# Mutating a nanobody against HspR

The target was HspR, a transcriptional repressor from Chloroflexota, in a sequence that may cover just one domain: MLVMLPYAVRIMMDAKYTMYVTVAMTGIEAHRIRRYEAAGLLSPSRSDGKHRLFSDSDIEVIQEITVLVNRGVNFEGVRHILALRRGEDV

The starting binder was this nanobody: EVQLVESGGGLVQPGGSLRLSCVGSGRPISDYSMGWYRQAPGQEPEFLARILRLGILKYADSVKGRFTISRDLAKSTVYLQMDYLKPEDTAVYYCNARDPYRKTEAWGQGTQVTVSS

Folding the sequences together gives this model.
Amino acid sequence: MLVMLPYAVRIMMDAKYTMYVTVAMTGIEAHRIRRYEAAGLLSPSRSDGKHRLFSDSDIEVIQEITVLVNRGVNFEGVRHILALRRGEDV
Amino acid sequence: EVQLVESGGGLVQPGGSLRLSCVGSGRPISDYSMGWYRQAPGQEPEFLARILRLGILKYADSVKGRFTISRDLAKSTVYLQMDYLKPEDTAVYYCNARDPYRKTEAWGQGTQVTVSS
Repeated sequence: MLVMLPYAVRIMMDAKYTMYVTVAMTGIEAHRIRRYEAAGLLSPSRSDGKHRLFSDSDIEVIQEITVLVNRGVNFEGVRHILALRRGEDV
Repeated sequence: EVQLVESGGGLVQPGGSLRLSCVGSGRPISDYSMGWYRQAPGQEPEFLARILRLGILKYADSVKGRFTISRDLAKSTVYLQMDYLKPEDTAVYYCNARDPYRKTEAWGQGTQVTVSS
């Protein structure tokens, strides 16, 4: 029992990154990240309904998708692998 | 579920160094993004450092250049090397594991670091 880490910790842990910062952190181009989102592999939040904001978890997913795609896995295969990692249907 | 145990806290003089360890058990820490946070009495908790599953390192500006996160996957351990410590670094330090796919987190119980002359 850590005294219920406060709500403010969760907000700070949900640090949000713009597309520009995300590209800088990952080295993965914005057009690839946009294609992942369009394919439903990624669902970043939006600032004021318009600007994408990526969480730390989104960064991890972007990196993993890119590794799989670079190894020749198509988006349907990627979708299946991500579902398995989320513990779905297994 | 991963379980986390921190160690390495203690009393240190200003300008000194400490290395914190966080040992994970139950599941491999390679499955998680691993991070360090701290909380001083009367203050909001503060993010310090995180190592993402595939190796991206993140640091809070307040500790950049003084603190270094690293891990040894074979020992299931994540480290926080803290150099050039200041009295303002006095806090309870917490280890965190985040599974970005299952959206789950685990926390250690914390280790006290006190920087005082």

The site was mostly helical, with the target's acidic D56, E60 and E64 at its heart and its basic R85 and R86 nearby. The nanobody met these residues with its binding loops, CDR1, CDR2 and CDR3, while its framework rested against the target's L2 and V9. Positions are numbered sequentially along each chain, not by an antibody scheme. None of these binders was made or tested, and all structures and binding effects are predictions.

Each trial mutated the best binder so far, called the reference.

Trial 1. For R to K at position 50, in CDR2, the computed result was tighter binding. R50 had no stable partner, whereas K50 formed a salt bridge with the target's D56, and the binder shifted on the site. The shorter lysine may have placed its positive charge better. This variant became the reference.

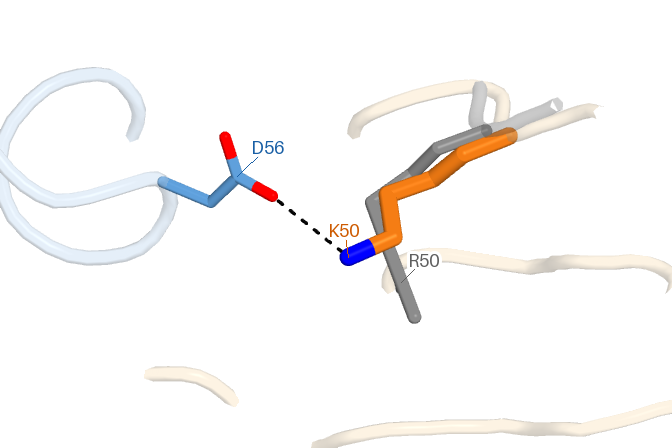
R to K at position 50 near the target's D56, with the old side chain in gray, the new one in orange and the target residue in blue. These views use one predicted model apiece and draw its polar contacts as dashes; the description keeps to bonds found in a majority of the models.

Trial 2. A variant combining L to H at position 52 with I to Q at position 56 was predicted to be a far weaker binder. In the reference's CDR2, L52 lay against the target's I59 and E60, and I56 against its M25, T26 and Q63. With both made polar, the binder could not be placed reliably. Lost hydrophobic contact was a possible cause, but neither mutation could be singled out.

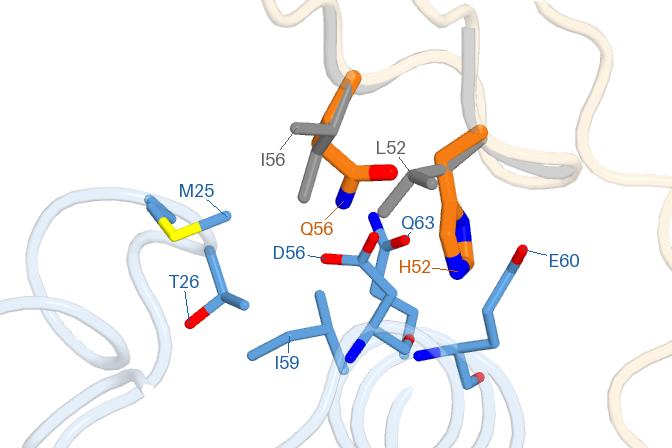
L to H at position 52 and I to Q at position 56, overlaid on the earlier pose near the target's M25, T26, I59, E60 and Q63.

Trial 3. The predicted effect of L to T at position 52 on binding was positive. T52 kept leucine's contact with the target's E60 but not with its I59, and a small polar group may have suited this acidic neighborhood. The binder shifted again: its K50 switched salt bridges from the target's D56 to E60, its R53 left E60, and its R53 and L54 settled against the target's E64. T52 was carried forward.

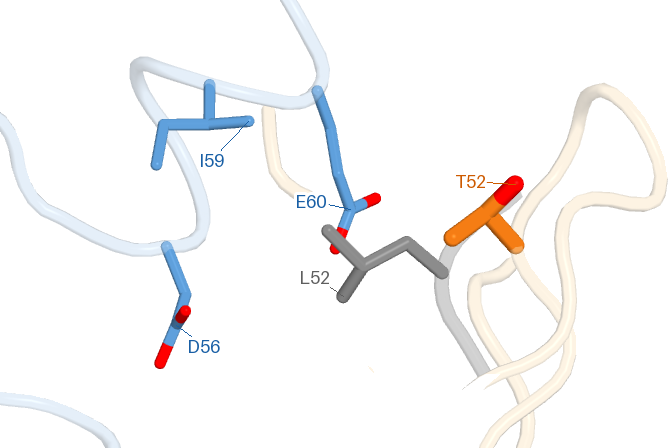
L to T at position 52, with the target's D56, I59 and E60.

Trial 4. Together, S to R at position 33 and K to R at position 58 were expected to leave the binder far less potent. S33, in CDR1, had hydrogen-bonded to the target's E60, while K58, in CDR2, only grazed the target's Y17 and D56. No dependable binding mode emerged. Arginine may have been too bulky for the serine's place, though the pair left the cause open.

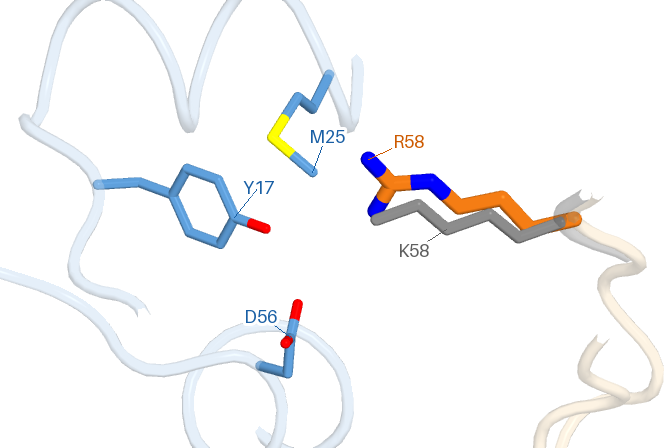
K to R at position 58, overlaid on the earlier pose near the target's Y17, M25 and D56.

Trial 5. D to N at position 99, in CDR3, was predicted to leave binding about the same. D99 had no lasting contact, and N99 merely brushed the target's R85. The negative charge seemed to matter little at this fringe position, and the reference kept D99.

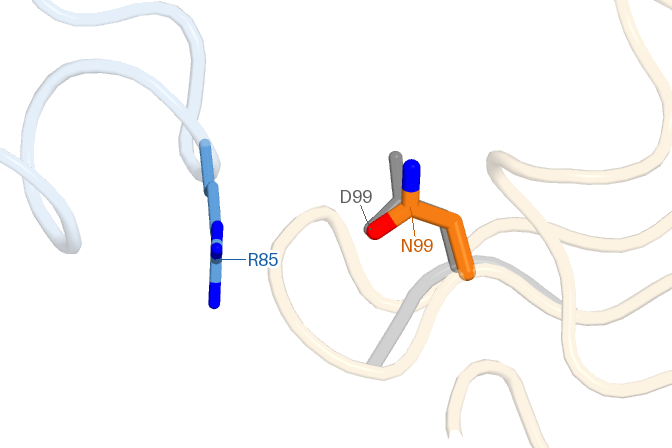
D to N at position 99, with the target's R85.

Trial 6. Judged against the reference, S to Q at position 33 brought a large reduction in modelled binding. Serine had hydrogen-bonded to the target's E60, but the variant had no convincing fit. Glutamine can also donate hydrogen bonds, so its extra length was the likelier problem. S33 stayed.

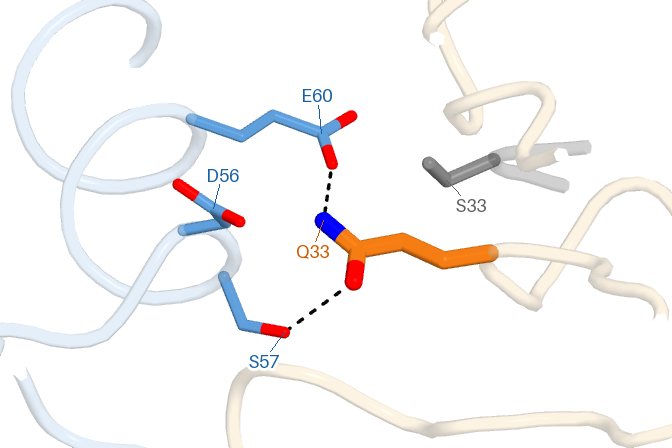
S to Q at position 33, with the target's D56, S57 and E60.

Trial 7. For K to R at position 50 with Y to H at position 101, the calculation gave tighter binding. The restored R50 gave up lysine's salt bridge and only skimmed the target's E60. In CDR3, H101 kept tyrosine's hydrogen bond to the target's E64 and its contacts with R85 and R86, but no longer reached V61 or L82. The binder's R53 now leaned on the target's R85 instead of E64. Since lysine had beaten arginine earlier, the smaller ring was a plausible source of the gain, but it was not tested alone and the contacts offered no clear explanation. Both mutations entered the reference.

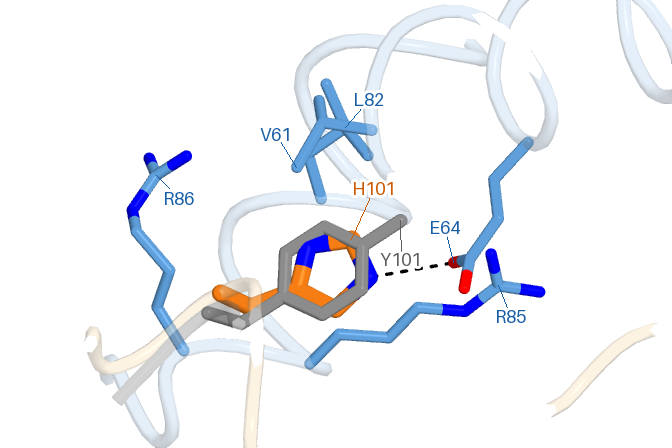
Y to H at position 101, with the target's V61, E64, L82, R85 and R86.

Trial 8. The variant with R to F at position 53 and K to R at position 58 was modelled as a much weaker binder. R53 had formed a salt bridge with the target's E64, whereas K58 made only glancing contact with its Y17 and M25. The variant's placement was uncertain. Phenylalanine cannot form that bridge, which may explain the loss, although R58 could have contributed.

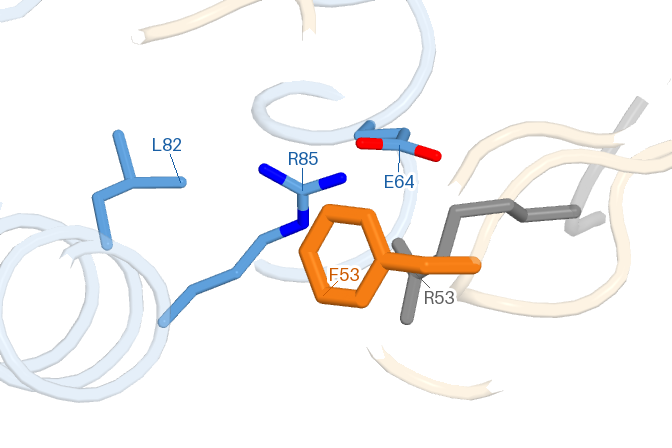
R to F at position 53, with the target's E64, L82 and R85.

Trial 9. The computed effect of I to F at position 56 on binding was negative. F56 pressed against the target's Q63, which isoleucine had hardly reached. However, the binder's L54 lost its own contact with Q63, and its E105 parted from the target's M13. The larger ring apparently cost more elsewhere than it gained locally, so I56 remained.

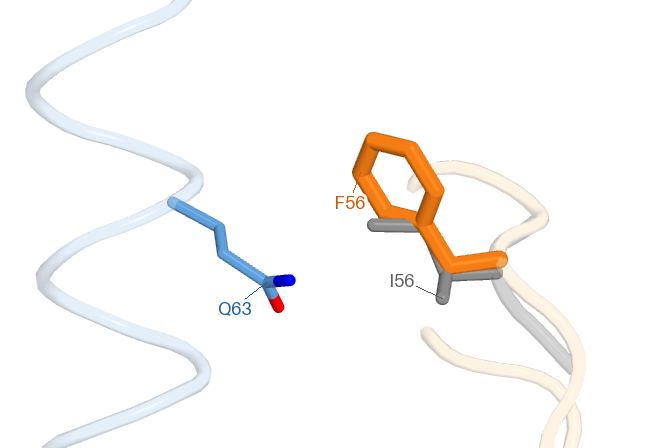
I to F at position 56, with the target's Q63.

Trial 10. E to L at position 105, in CDR3, was expected to make the binder much less potent. E105 had rested against the target's M13. Leucine would seem a natural partner for methionine, yet no reliable complex emerged. The glutamate's charge or polarity may have supported the loop in a way the contacts did not reveal.

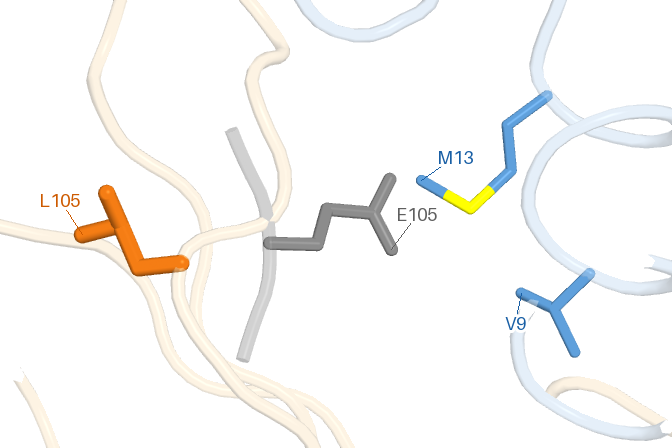
E to L at position 105, overlaid on the earlier pose near the target's V9 and M13.

Trial 11. L to I at position 54, in CDR2, was predicted to leave binding essentially unchanged. Leucine had touched the target's Q63, E64 and V67, and isoleucine kept all but V67. A hydrophobic side chain of the same size appeared to be enough, but the reference retained L54.

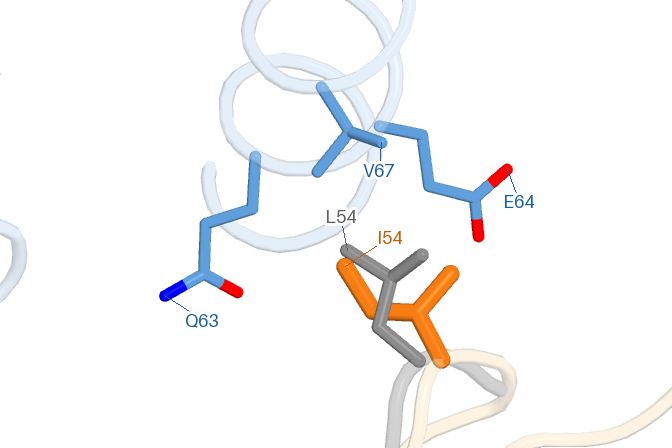
L to I at position 54, with the target's Q63, E64 and V67.

Trial 12. Compared with the reference, S to D at position 33 caused a steep fall in predicted binding. The hydroxyl that had bonded to the target's E60 was gone, and the binder found no clear seat. Aspartate is fairly small, so repulsion from the target's acidic patch was a more likely cause than bulk.

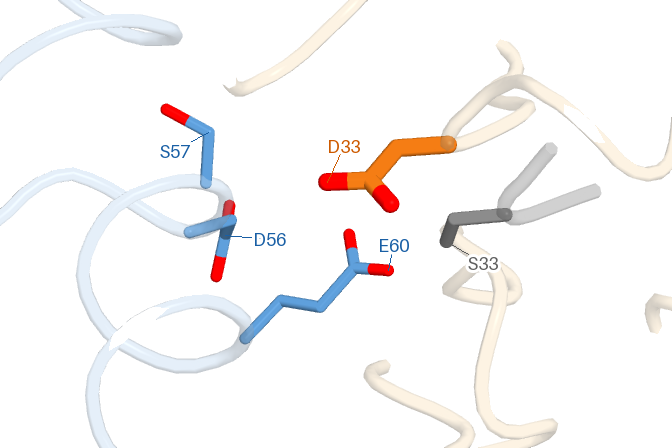
S to D at position 33, with the target's D56, S57 and E60.

Trial 13. For K to V at position 103 with E to T at position 105, computed binding was far weaker. K103 had lightly touched the target's D58, and E105 had lain against its M13. The variant could not be positioned with confidence. Swapping long, charged side chains for short, branched ones may have disturbed CDR3, though each mutation's share was unknown.

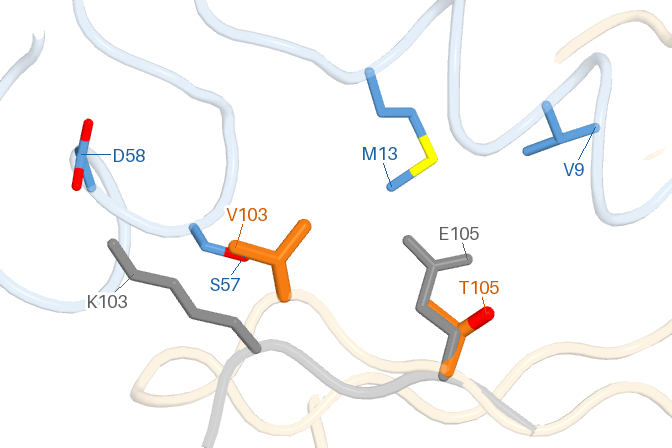
K to V at position 103 and E to T at position 105, overlaid on the earlier pose near the target's V9, M13, S57 and D58.

Trial 14. A variant carrying D to Y at position 99 and E to R at position 105 was predicted to be by far the weaker binder. D99 had lacked a steady partner, while E105 had met the target's M13. No trustworthy arrangement emerged. The result fitted a need for glutamate at position 105, but the bulky Y99 could also have hurt.

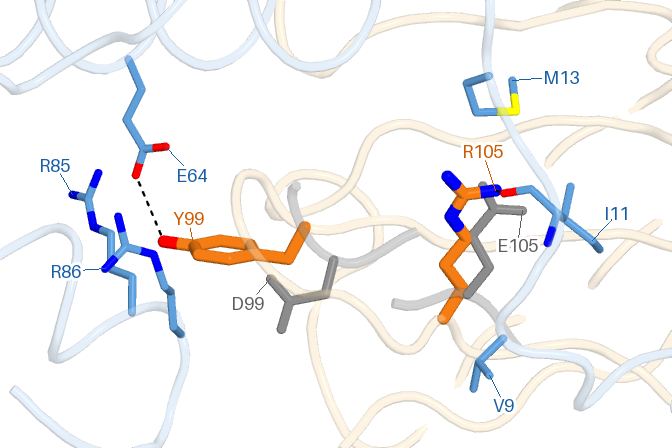
D to Y at position 99 and E to R at position 105, with the target's V9, I11, M13, E64, R85 and R86.

Trial 15. The modelled effect of R to S at position 53 on binding was strongly negative. Serine had neither the reach nor the charge to replace the salt bridge to the target's E64, and the binder's orientation became uncertain. This suggested that arginine earned its place despite sitting near the target's similarly charged R85.

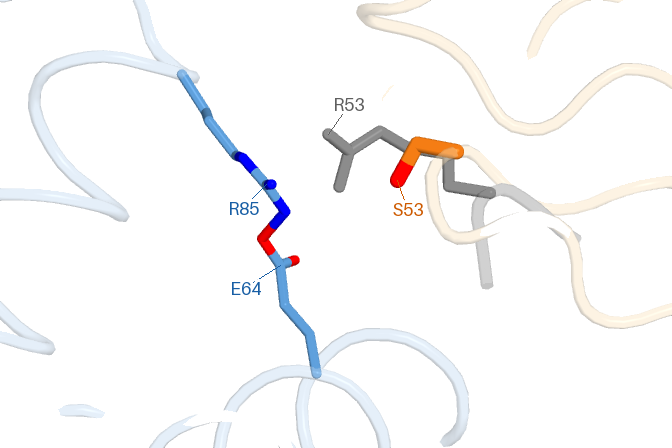
R to S at position 53, with the target's E64 and R85.

Trial 16. R to E at position 102, in CDR3, was expected to render the binder far less potent. R102 had lain along the target's R86 and hydrogen-bonded to its backbone. An acid might look attractive beside the target's arginines, but the variant had no well-defined fit. The backbone bond and close packing probably mattered more than pairing opposite charges.

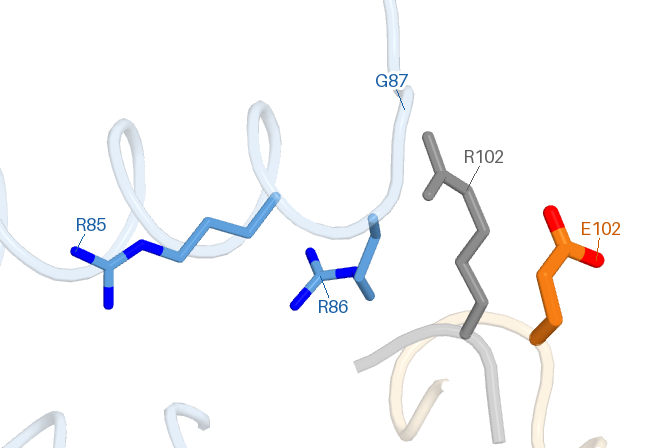
R to E at position 102, overlaid on the earlier pose near the target's R85, R86 and G87.

Trial 17. L to F at position 54 was predicted to weaken binding greatly. Leucine had nestled against the target's Q63, E64 and V67, whereas phenylalanine yielded no credible complex. Since isoleucine had been tolerated, the aromatic ring was probably too large or too rigid for this spot.

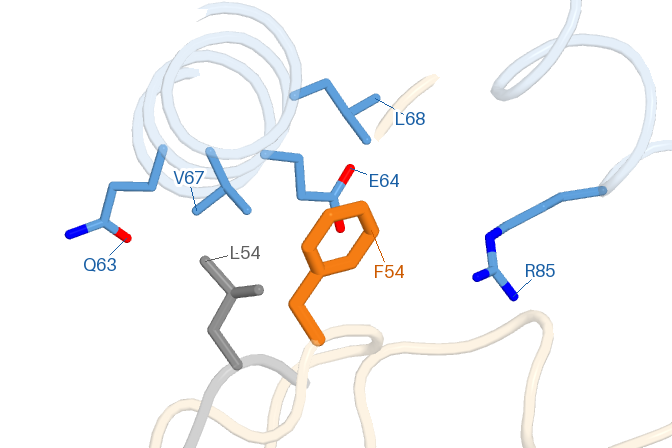
L to F at position 54, with the target's Q63, E64, V67, L68 and R85.

The best design overall came from trial 7: EVQLVESGGGLVQPGGSLRLSCVGSGRPISDYSMGWYRQAPGQEPEFLARITRLGILKYADSVKGRFTISRDLAKSTVYLQMDYLKPEDTAVYYCNARDPHRKTEAWGQGTQVTVSS

It was predicted to bind far better than the starting nanobody, and its interface was modelled with confidence. Because position 50 had returned to arginine, it differed from the start only by L to T at position 52 and Y to H at position 101.

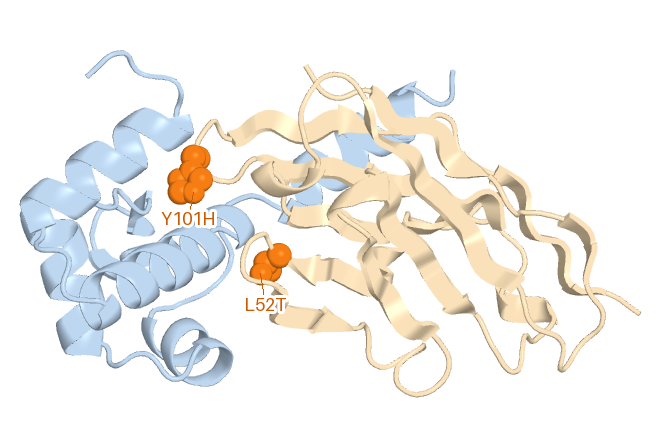
The final complex, with the target in pale blue, the binder in pale orange and the side chains that differ from the start as orange spheres.

The predictions favored a binder organized around the target's E60 and E64. At E60, that meant a small hydrogen-bonding S33, a compact T52, a salt bridge from R98 and close contact from P100. At E64, it meant a positive R53, a hydrogen-bonding ring such as H101, and a medium-sized aliphatic residue, L or I, at position 54. Around this core, the binder's R102 held the target's R86, its E105 met M13, and its framework residues P45, Y94 and W107 covered the target's hydrophobic L2, L5, A8 and V9. The roles of R98, P100 and the framework rested on modelled contacts alone, as they were never mutated.

The predictions disfavored a long or acidic side chain at binder position 33, phenylalanine at 54 or 56, charge reversal at 102, and the loss of R53 or E105. On this target, they tended to reward compact side chains that preserved the polar contacts over larger ones that offered more surface.